The target is the hydrogenase 2 maturation protease, a bacterial enzyme that trims the large subunit of a hydrogenase as that enzyme matures: MERITVLGIGNILLQDEGFGVRVIEQLQQRYCFPANVQVLDGGTLGLELIRFITGTNKLMVIDAIDGGGAPGFFYRFAGSEAELYLQHQVSMHELGLKDVLATLTLLEKPVGEVIIMGVEPASLELGLALSAPVSAMVDRALLEIIAQLAVWQVEAGLNGTIKTGVY
The starting binder is a 67-residue minibinder built from two helices: DKEEYKEMLKILKKTIKKHKKEYKKFMKEFLKENGGNSKELKKKIKSFYNKQIAYIKEFIKEVKKKL

Here is the predicted structure of the unmutated complex.
Amino acid sequence: MERITVLGIGNILLQDEGFGVRVIEQLQQRYCFPANVQVLDGGTLGLELIRFITGTNKLMVIDAIDGGGAPGFFYRFAGSEAELYLQHQVSMHELGLKDVLATLTLLEKPVGEVIIMGVEPASLELGLALSAPVSAMVDRALLEIIAQLAVWQVEAGLNGTIKTGVY
Amino acid sequence: DKEEYKEMLKILKKTIKKHKKEYKKFMKEFLKENGGNSKELKKKIKSFYNKQIAYIKEFIKEVKKKL
């Protein structure tokens, strides 16, 4: 069975820069997953991130994305788009995901497929709360994550209810 | 507000301690267990660690200015 990692990154101390971590908090609160799925809060992970994602076949990353769109615009990058985004990403809140992935390649244990999802931030001020337009996108991100997991043949259960496919 | 900034400092100080502990463990155990032990790889890992610590220390200074 393939190993799947759903990773939220970003700095929760800079409002919308914490979007990925806030989405992961809600994902963990609302859903349960099979044993082959690892859901990670990467907001305080450093070198531990290398250790936790070693052996991952499919990686989904949730982040705040400076793509030039309006605040709250939703992005999804896959395949070559995800690779280009990682190569060209320049951000102070980027805690070295590019470096982490490069290190795994040097260890000859690269991740396989990478999907990047996120929203355009409205505010990056010091603060713990998401801005209104970005907060409104948390539920959208959750649905997009669940949809991608279904493409990867993973059924997520709701807390208190497990959805199973009979197929 | 000042209680929010105090909470931020608490998180940041915890994060530094956690990163230092994991760096030592990573250099002694993880690289060995996963077949990586080249001088170049160790240098890259040390550089990554140093950048993380520097970022956190600078952010602590910025948060302290708000208190």

The binder lies across a largely greasy surface of the target. One target helix offers L45, L47 and I50, with the charged E48 and R51 among them; another offers T103, L106 and L107, with D99 near its start. Loops complete the site, notably around L13 and L14 and from L126 to A129. On the binder, helix 1 runs from the L128 loop at E4 to the L107 region at F30, and helix 2 returns from L106 at L41 to L126 at K66. Structures and outcomes alike are a prediction model's opinion of the interface; nothing here has been measured in a laboratory.

Step 1 joins two helix 1 mutations, M8K/L31I. In the parent, M8 sits among the target's L13, L126, G127 and L128, while L31 only grazes L107. Within the binder, the M8K/L31I change is predicted to decrease affinity for the target by a large margin, so the parent stays. The model finds no arrangement it trusts, leaving no new contacts to read. A likely reason is that M8K puts a positive charge among nonpolar neighbors, though the pair does not separate its effect from that of L31I.

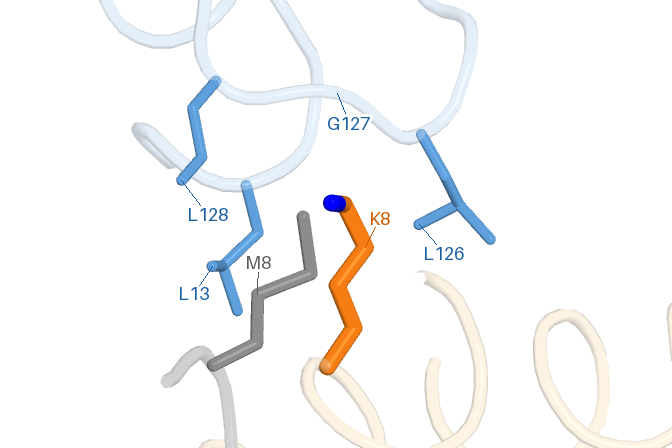
Close-up of M8K with target residues L13, L126, G127 and L128; the old side chain is gray, the new one orange and the target's residues blue. The close-ups each come from a single predicted structure, whose polar contacts are dashed; the description keeps to bonds found in a majority of the models.

Step 2 tests N34S/F48K. N34, at the end of helix 1, hydrogen-bonds to the target's K109; F48, on helix 2, spreads over G46, L47, I50, L95, G96, D99 and V100. When N34S/F48K is introduced into the parent, predicted binding to the target is weakened, and the parent is kept. S34 has no lasting partner, and K48 keeps only D99, now through a salt bridge. The binder also shifts in its modelled pose. One new charge pair probably does not repay the lost nonpolar contact, but the two mutations are not tested apart.

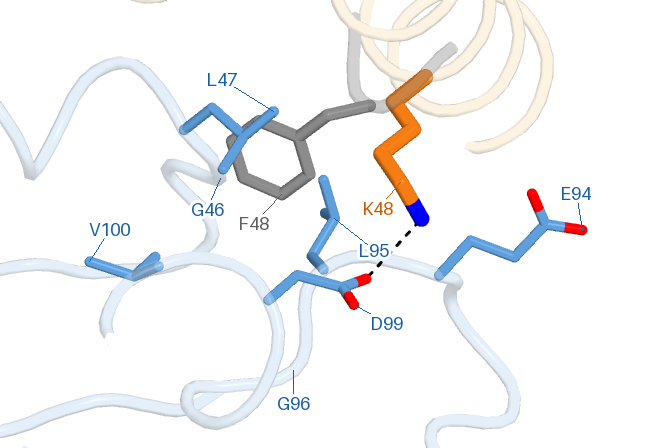
Close-up of F48K with target residues G46, L47, E94, L95, G96, D99 and V100.

Step 3 is a single mutation, F30A. F30, near the end of helix 1, covers the target's I50, R51 and L107. The predicted outcome of F30A is a severely destabilized complex, and the parent remains in place. No reliable pose emerges, so the contacts themselves cannot be compared. Alanine keeps the nonpolar character but almost none of the bulk, which suggests that this spot needs a side chain with reach.

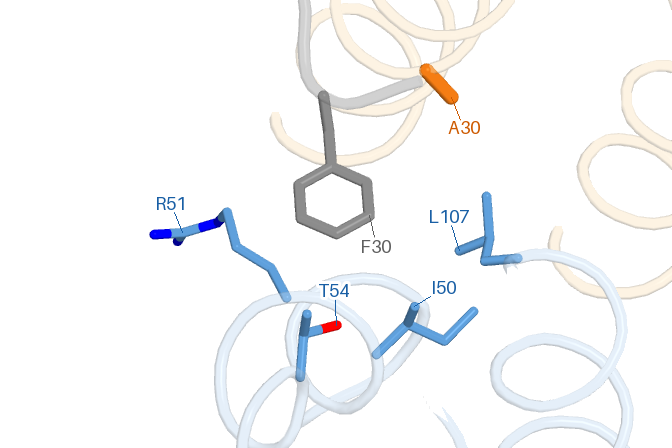
Close-up of F30A, with the variant laid onto the earlier design's pose, near target residues I50, R51, T54 and L107.

Step 4 is T15V, on helix 1, where T15 just brushes the target's T44. When introduced into this binder, T15V has essentially no effect on predicted binding to the target, and the parent is unchanged. V15 does rest more firmly against T44. The two side chains are similar in size, and a little extra contact at this edge seems to count for little.

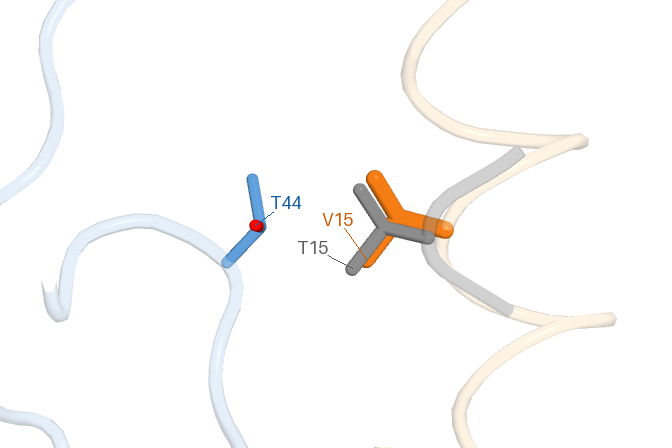
Close-up of T15V with target residue T44.

Step 5 changes two helix 2 residues, L41N/F59A. L41 lies against the target's L106 and L107, and F59 against L13, L14 and L126. Within the binder, the L41N/F59A change is predicted to decrease affinity for the target greatly, and the parent carries on. The model no longer commits to a binding pose. Both mutations remove nonpolar surface, one by adding polarity and the other by shrinking the side chain, so either or both may be responsible.

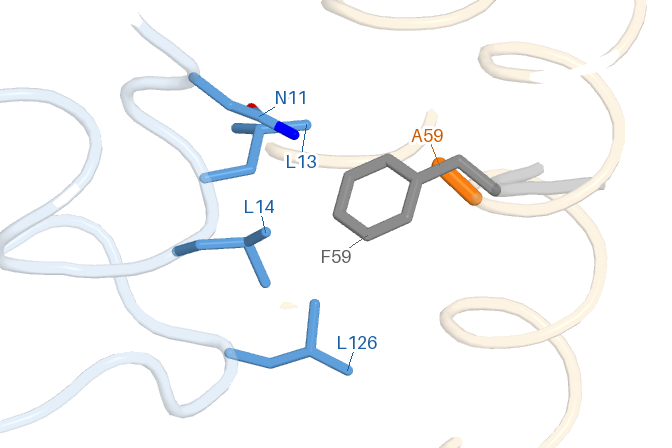
Close-up of F59A with target residues N11, L13, L14 and L126.

Step 6 is L12A, which trims a helix 1 leucine that touches the target's L13. When L12A is introduced into the parent, predicted binding to the target is improved, and the L12A design becomes the new parent. A12 hardly reaches L13, but neighboring I11 now touches both L13 and L128, and E7 also meets L128. In exchange, Y5 leaves L126 and Y23 leaves L47. The smaller side chain may let its neighbors sit closer to the loops.

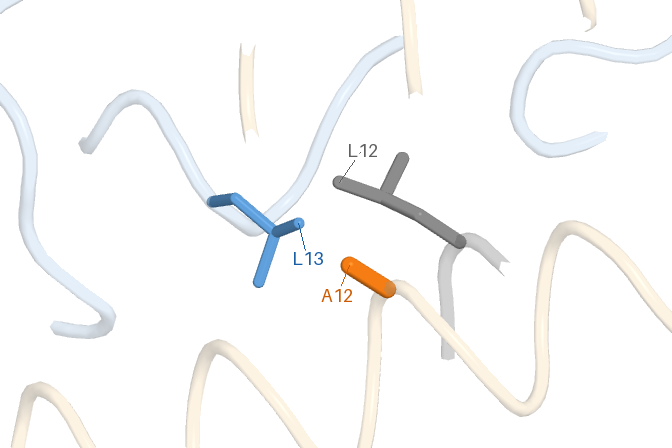
Close-up of L12A with target residue L13.

Step 7 combines F26E on helix 1 with F48M on helix 2. In this parent, F26 contacts the target's E48, I50 and R51, and F48 contacts L47 and L95. The predicted outcome of F26E/F48M is a more stable complex with the target, and the double mutant becomes the parent. E26 keeps to R51, its opposite in charge, while M48 touches L47, D99 and V100. Y5 and Y23 regain L126 and L47, although H19 loses its hydrogen bond to T44. A flexible, nonpolar methionine plausibly suits this mixed surface, but the gain belongs to the pair.

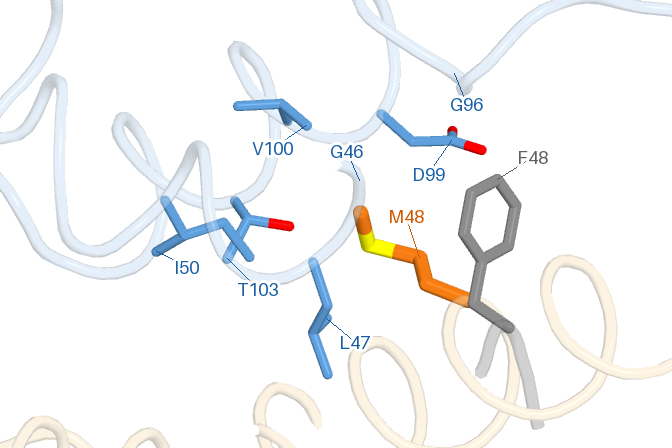
Close-up of F48M with target residues G46, L47, I50, G96, D99, V100 and T103.

Step 8 places a proline in each helix, E4P/L41P. E4 contacts L128 and hydrogen-bonds to that target residue's backbone; L41 covers L106 and L107. When introduced into this binder, E4P/L41P strongly impairs predicted binding to the target, and the parent is retained. No dependable pose is left to inspect. Proline is a poor fit within most helices, and both positions also lose their original side chains, so the harm cannot be assigned to one site.

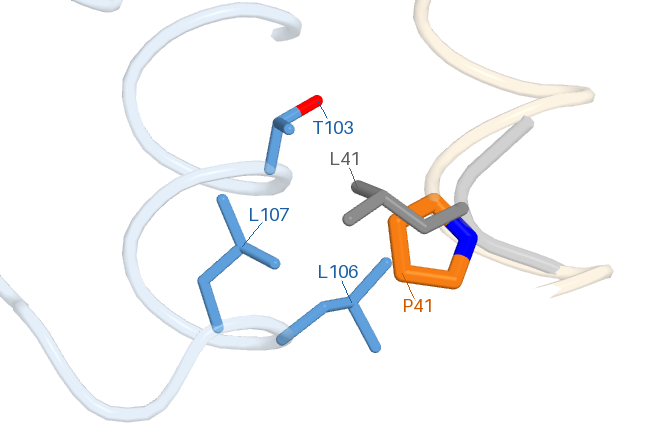
Close-up of L41P with target residues T103, L106 and L107.

Step 9 pairs Y23V with K44N. Y23, on helix 1, touches the target's L47; K44, on helix 2, forms a salt bridge with D99 and leans on T103. Within the binder, the Y23V/K44N change is predicted to decrease affinity for the target sharply, so the parent stays. V23 still meets L47, while N44 swaps the D99 salt bridge for a hydrogen bond to T103. Neutral asparagine cannot replace lysine's charge opposite D99, a likely cost, though Y23V may contribute.

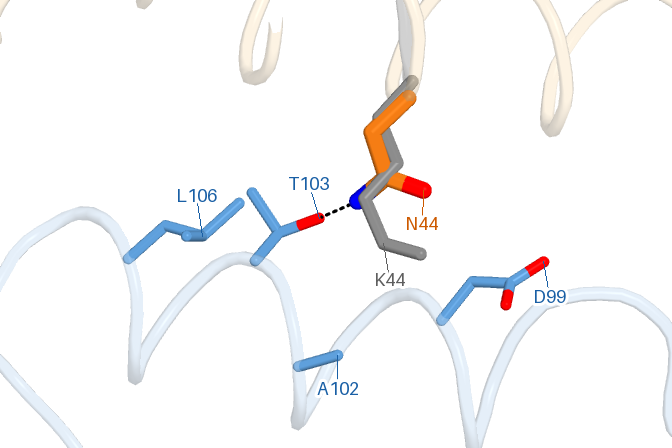
Close-up of K44N with target residues D99, A102, T103 and L106.

Step 10 is E4D/L41R. The parent's E4 again holds L128 by contact and by a hydrogen bond to its backbone, and L41 again covers L106 and L107. When E4D/L41R is introduced into the parent, predicted binding to the target is greatly weakened, and the parent is kept. The model offers no trustworthy pose. Aspartate preserves the charge at position 4 on a shorter side chain, whereas arginine brings charge to a leucine-lined patch; the latter looks the more serious change, but the pair leaves this open.

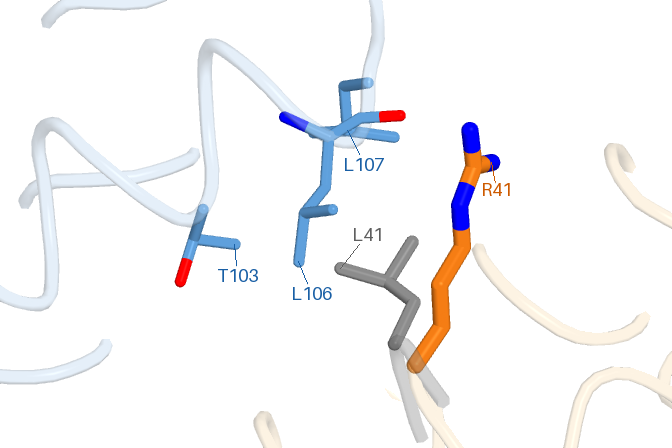
Close-up of L41R, with the variant laid onto the earlier design's pose, near target residues T103, L106 and L107.

Step 11 is E4Q/E22D on helix 1. E4 has the same two links to L128, and E22 lies against the target's E48, a like charge, while forming a salt bridge with R51. The predicted outcome of E4Q/E22D is a complex about as stable as before, and the parent does not change. Q4 still touches L128 but loses the hydrogen bond; D22 retains all of E22's contacts. Since aspartate carries the same charge as glutamate, the balance between E48 and R51 probably changes little.

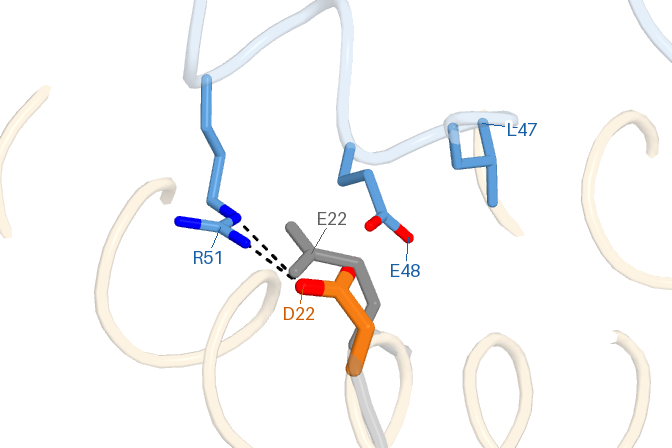
Close-up of E22D with target residues L47, E48 and R51.

Step 12 is M8F/Y23V. M8 fits among L13, L126, G127 and L128, and Y23 rests on L47. When introduced into this binder, M8F/Y23V severely impairs predicted binding to the target, and the parent survives. No convincing pose remains. Phenylalanine is nonpolar like methionine but bulkier and more rigid, which may not suit the space at position 8; Y23V could also share the blame.

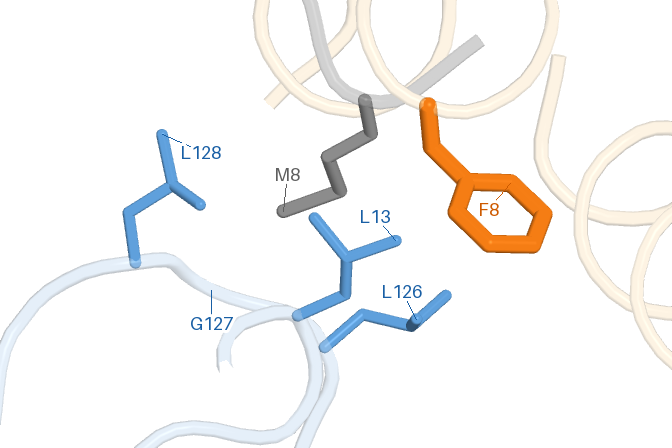
Close-up of M8F with target residues L13, L126, G127 and L128.

Step 13 is E22N/F59M. E22 sits beside E48 and pairs with R51, and F59 covers L13, L14 and L126. Within the binder, the E22N/F59M change is predicted to increase affinity for the target, and this design becomes the parent. N22 still touches E48 but no longer pairs with R51; M59 holds L13 and L14 but leaves L126. Y5 and V63 also let go of L126. Removing a negative charge beside E48 may help, yet the contacts alone do not explain the gain, nor can it be divided between the two mutations.

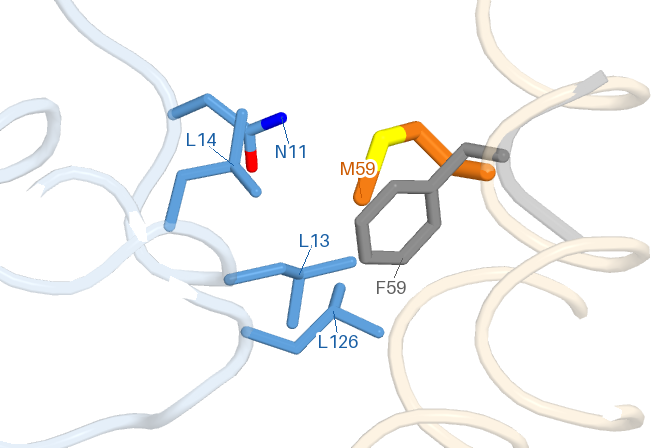
Close-up of F59M with target residues N11, L13, L14 and L126.

Step 14 is E29N, at a helix 1 position with no lasting contact to the target. When E29N is introduced into the parent, predicted binding to the target is left essentially unchanged, and the parent stands. N29 finds no partner either, and the only recorded loss is Y55's contact with H93. A side chain that does not meet the target has little direct means of affecting binding.

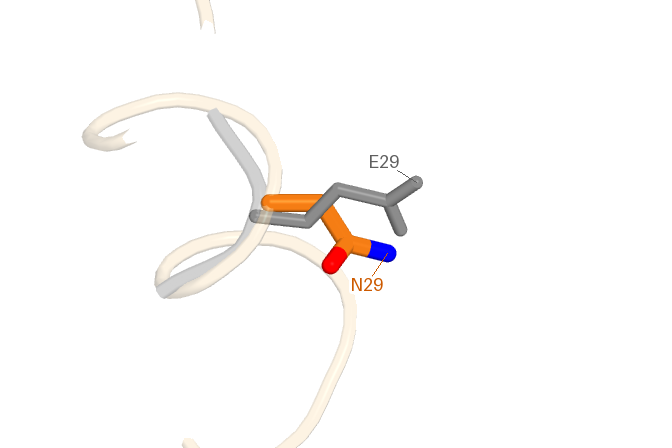
Close-up of E29N, where no target residue is close enough to be drawn.

Step 15 is M8N/K44N. M8 occupies its usual place among L13, L126, G127 and L128; K44 forms its salt bridge with D99 and also covers T103 and L106. The predicted outcome of M8N/K44N is a greatly destabilized complex, and the parent is retained. N8 keeps only L13, and N44 merely grazes its former neighbors. One mutation gives up nonpolar contact and the other a charge pair, so both losses plausibly matter, in unknown proportion.

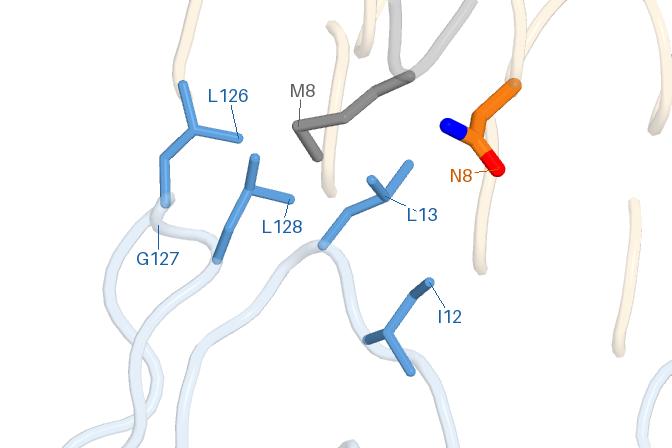
Close-up of M8N with target residues I12, L13, L126, G127 and L128.

Step 16 is F30L. In this parent, F30 reaches the target's I50, R51, T54 and L107. When introduced into this binder, F30L has almost no effect on predicted binding to the target, and the parent stays. L30 keeps I50 alone, but K18 gains a salt bridge with E48 and H19 meets G46, while N22 and E26 lose their contacts with E48 and R51. Leucine is smaller than phenylalanine but still sizeable and nonpolar, which may be enough here.

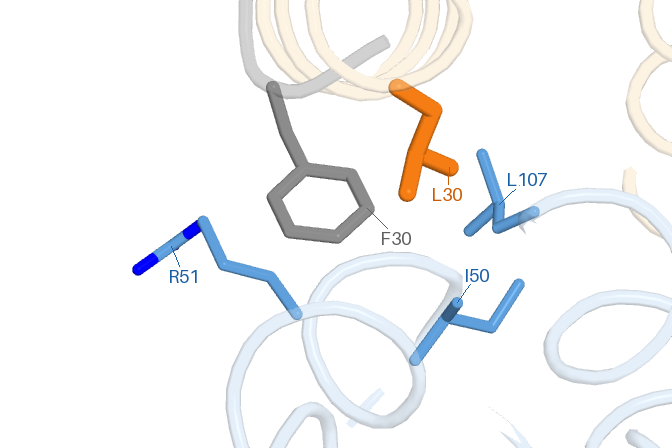
Close-up of F30L, with the old binder laid onto the new pose, near target residues I50, R51 and L107.

Step 17 is M8W, a single mutation at the residue set among L13, L126, G127 and L128. Within the binder, the M8W change is predicted to decrease affinity for the target by a wide margin, and the parent remains. W8 touches the same four residues and adds a hydrogen bond to the backbone of L13, but E4 loses both of its links to L128. Tryptophan's bulk may displace its neighbors; a fuller set of contacts at one position does not guarantee a better interface.

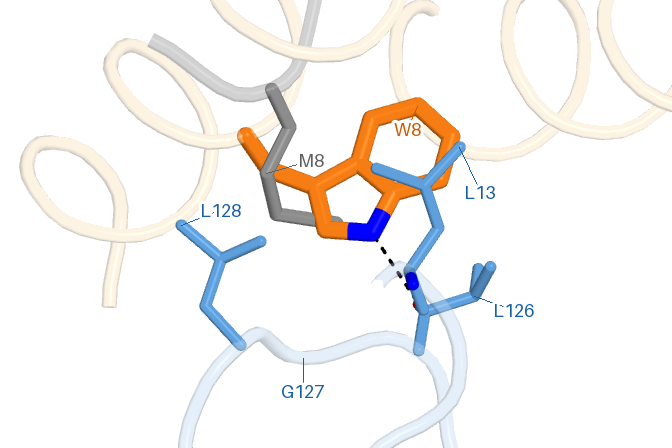
Close-up of M8W with target residues L13, L126, G127 and L128.

Step 18 is F30L/I45L. F30 has the contacts described in step 16, and I45, on helix 2, lightly touches L47, I50 and T103. When F30L/I45L is introduced into the parent, predicted binding to the target is left about where it was, and the parent is kept. L30 meets I50 and R51, and L45 settles against L47. Both replacements are nonpolar, so the patch likely keeps its greasy character.

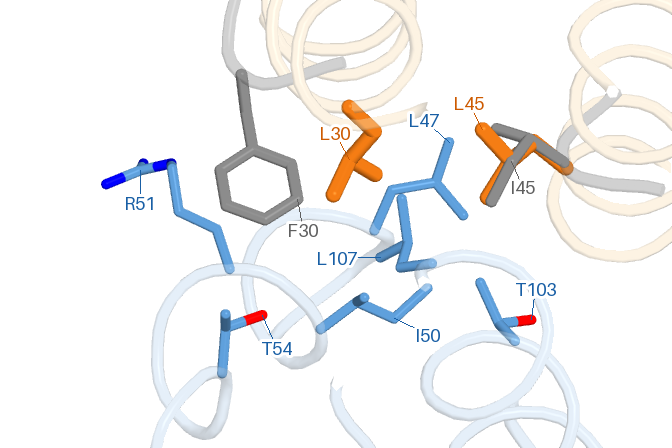
Close-up of F30L/I45L with target residues L47, I50, R51, T54, T103 and L107.

Step 19 is E40D, near the start of helix 2, where E40 barely meets L106. The predicted outcome of E40D is a complex of essentially unchanged stability, and the parent is not replaced. D40 has no lasting contact; elsewhere, E26 gains a salt bridge with R51 while M27 leaves I50. The charge is the same and the original contact was slight, so a small effect is unsurprising.

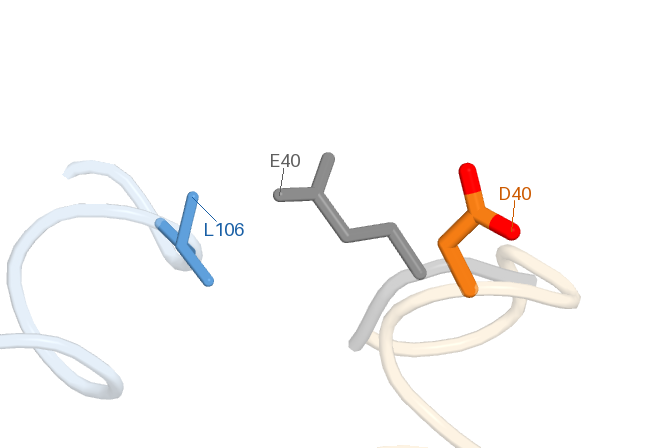
Close-up of E40D with target residue L106.

The best design is therefore the one from step 13, which carries L12A, E22N, F26E, F48M and F59M and is predicted to bind far better than the starting binder: DKEEYKEMLKIAKKTIKKHKKNYKKEMKEFLKENGGNSKELKKKIKSMYNKQIAYIKEMIKEVKKKL

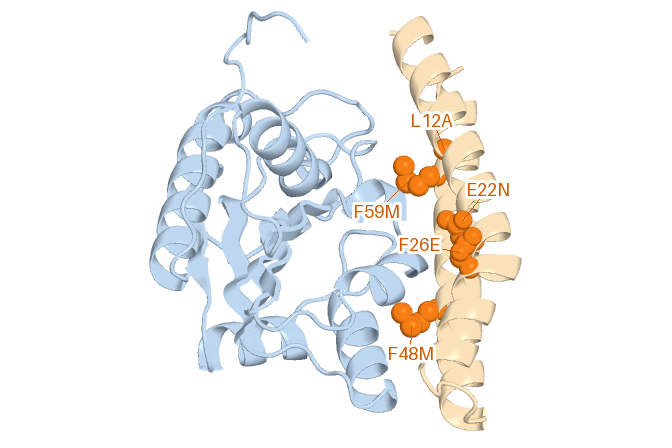
The whole final complex, with the target pale blue, the binder pale orange and the side chains that differ from the start shown as orange spheres.

What this target wants from a binder, as the predictions have it, is a nonpolar core with a few well-placed charges. Position 8 is the most demanding: methionine is favored among L13, L126, G127 and L128, and lysine, asparagine, phenylalanine and tryptophan all fare far worse, though only tryptophan is tested alone. Position 30 favors a large nonpolar side chain over I50; leucine serves about as well as phenylalanine, and alanine does not. Leucine at 41, facing L106 and L107, looks worth keeping, since asparagine, proline and arginine all accompany large losses, but always beside a second mutation.

Methionine is favored at 48 and 59, again within pairs, while lysine at 48 and alanine at 59 belong to pairs that lose. Lysine at 44 appears valuable opposite D99, although asparagine is never tried there alone. At position 12, small alanine is favored over leucine. Near E48 and R51, asparagine at 22 and glutamate at 26 appear in improved designs, without proof that either is the cause. Glutamate at 4 reaches the backbone of L128, yet glutamine, paired with E22D, costs little. Positions 15, 29 and 40 tolerate the conservative or polar changes tried, so they offer little leverage. The predictions advise against charge or polarity in the leucine-lined patches, against excess bulk at position 8, and against judging a mutation by its own contacts alone.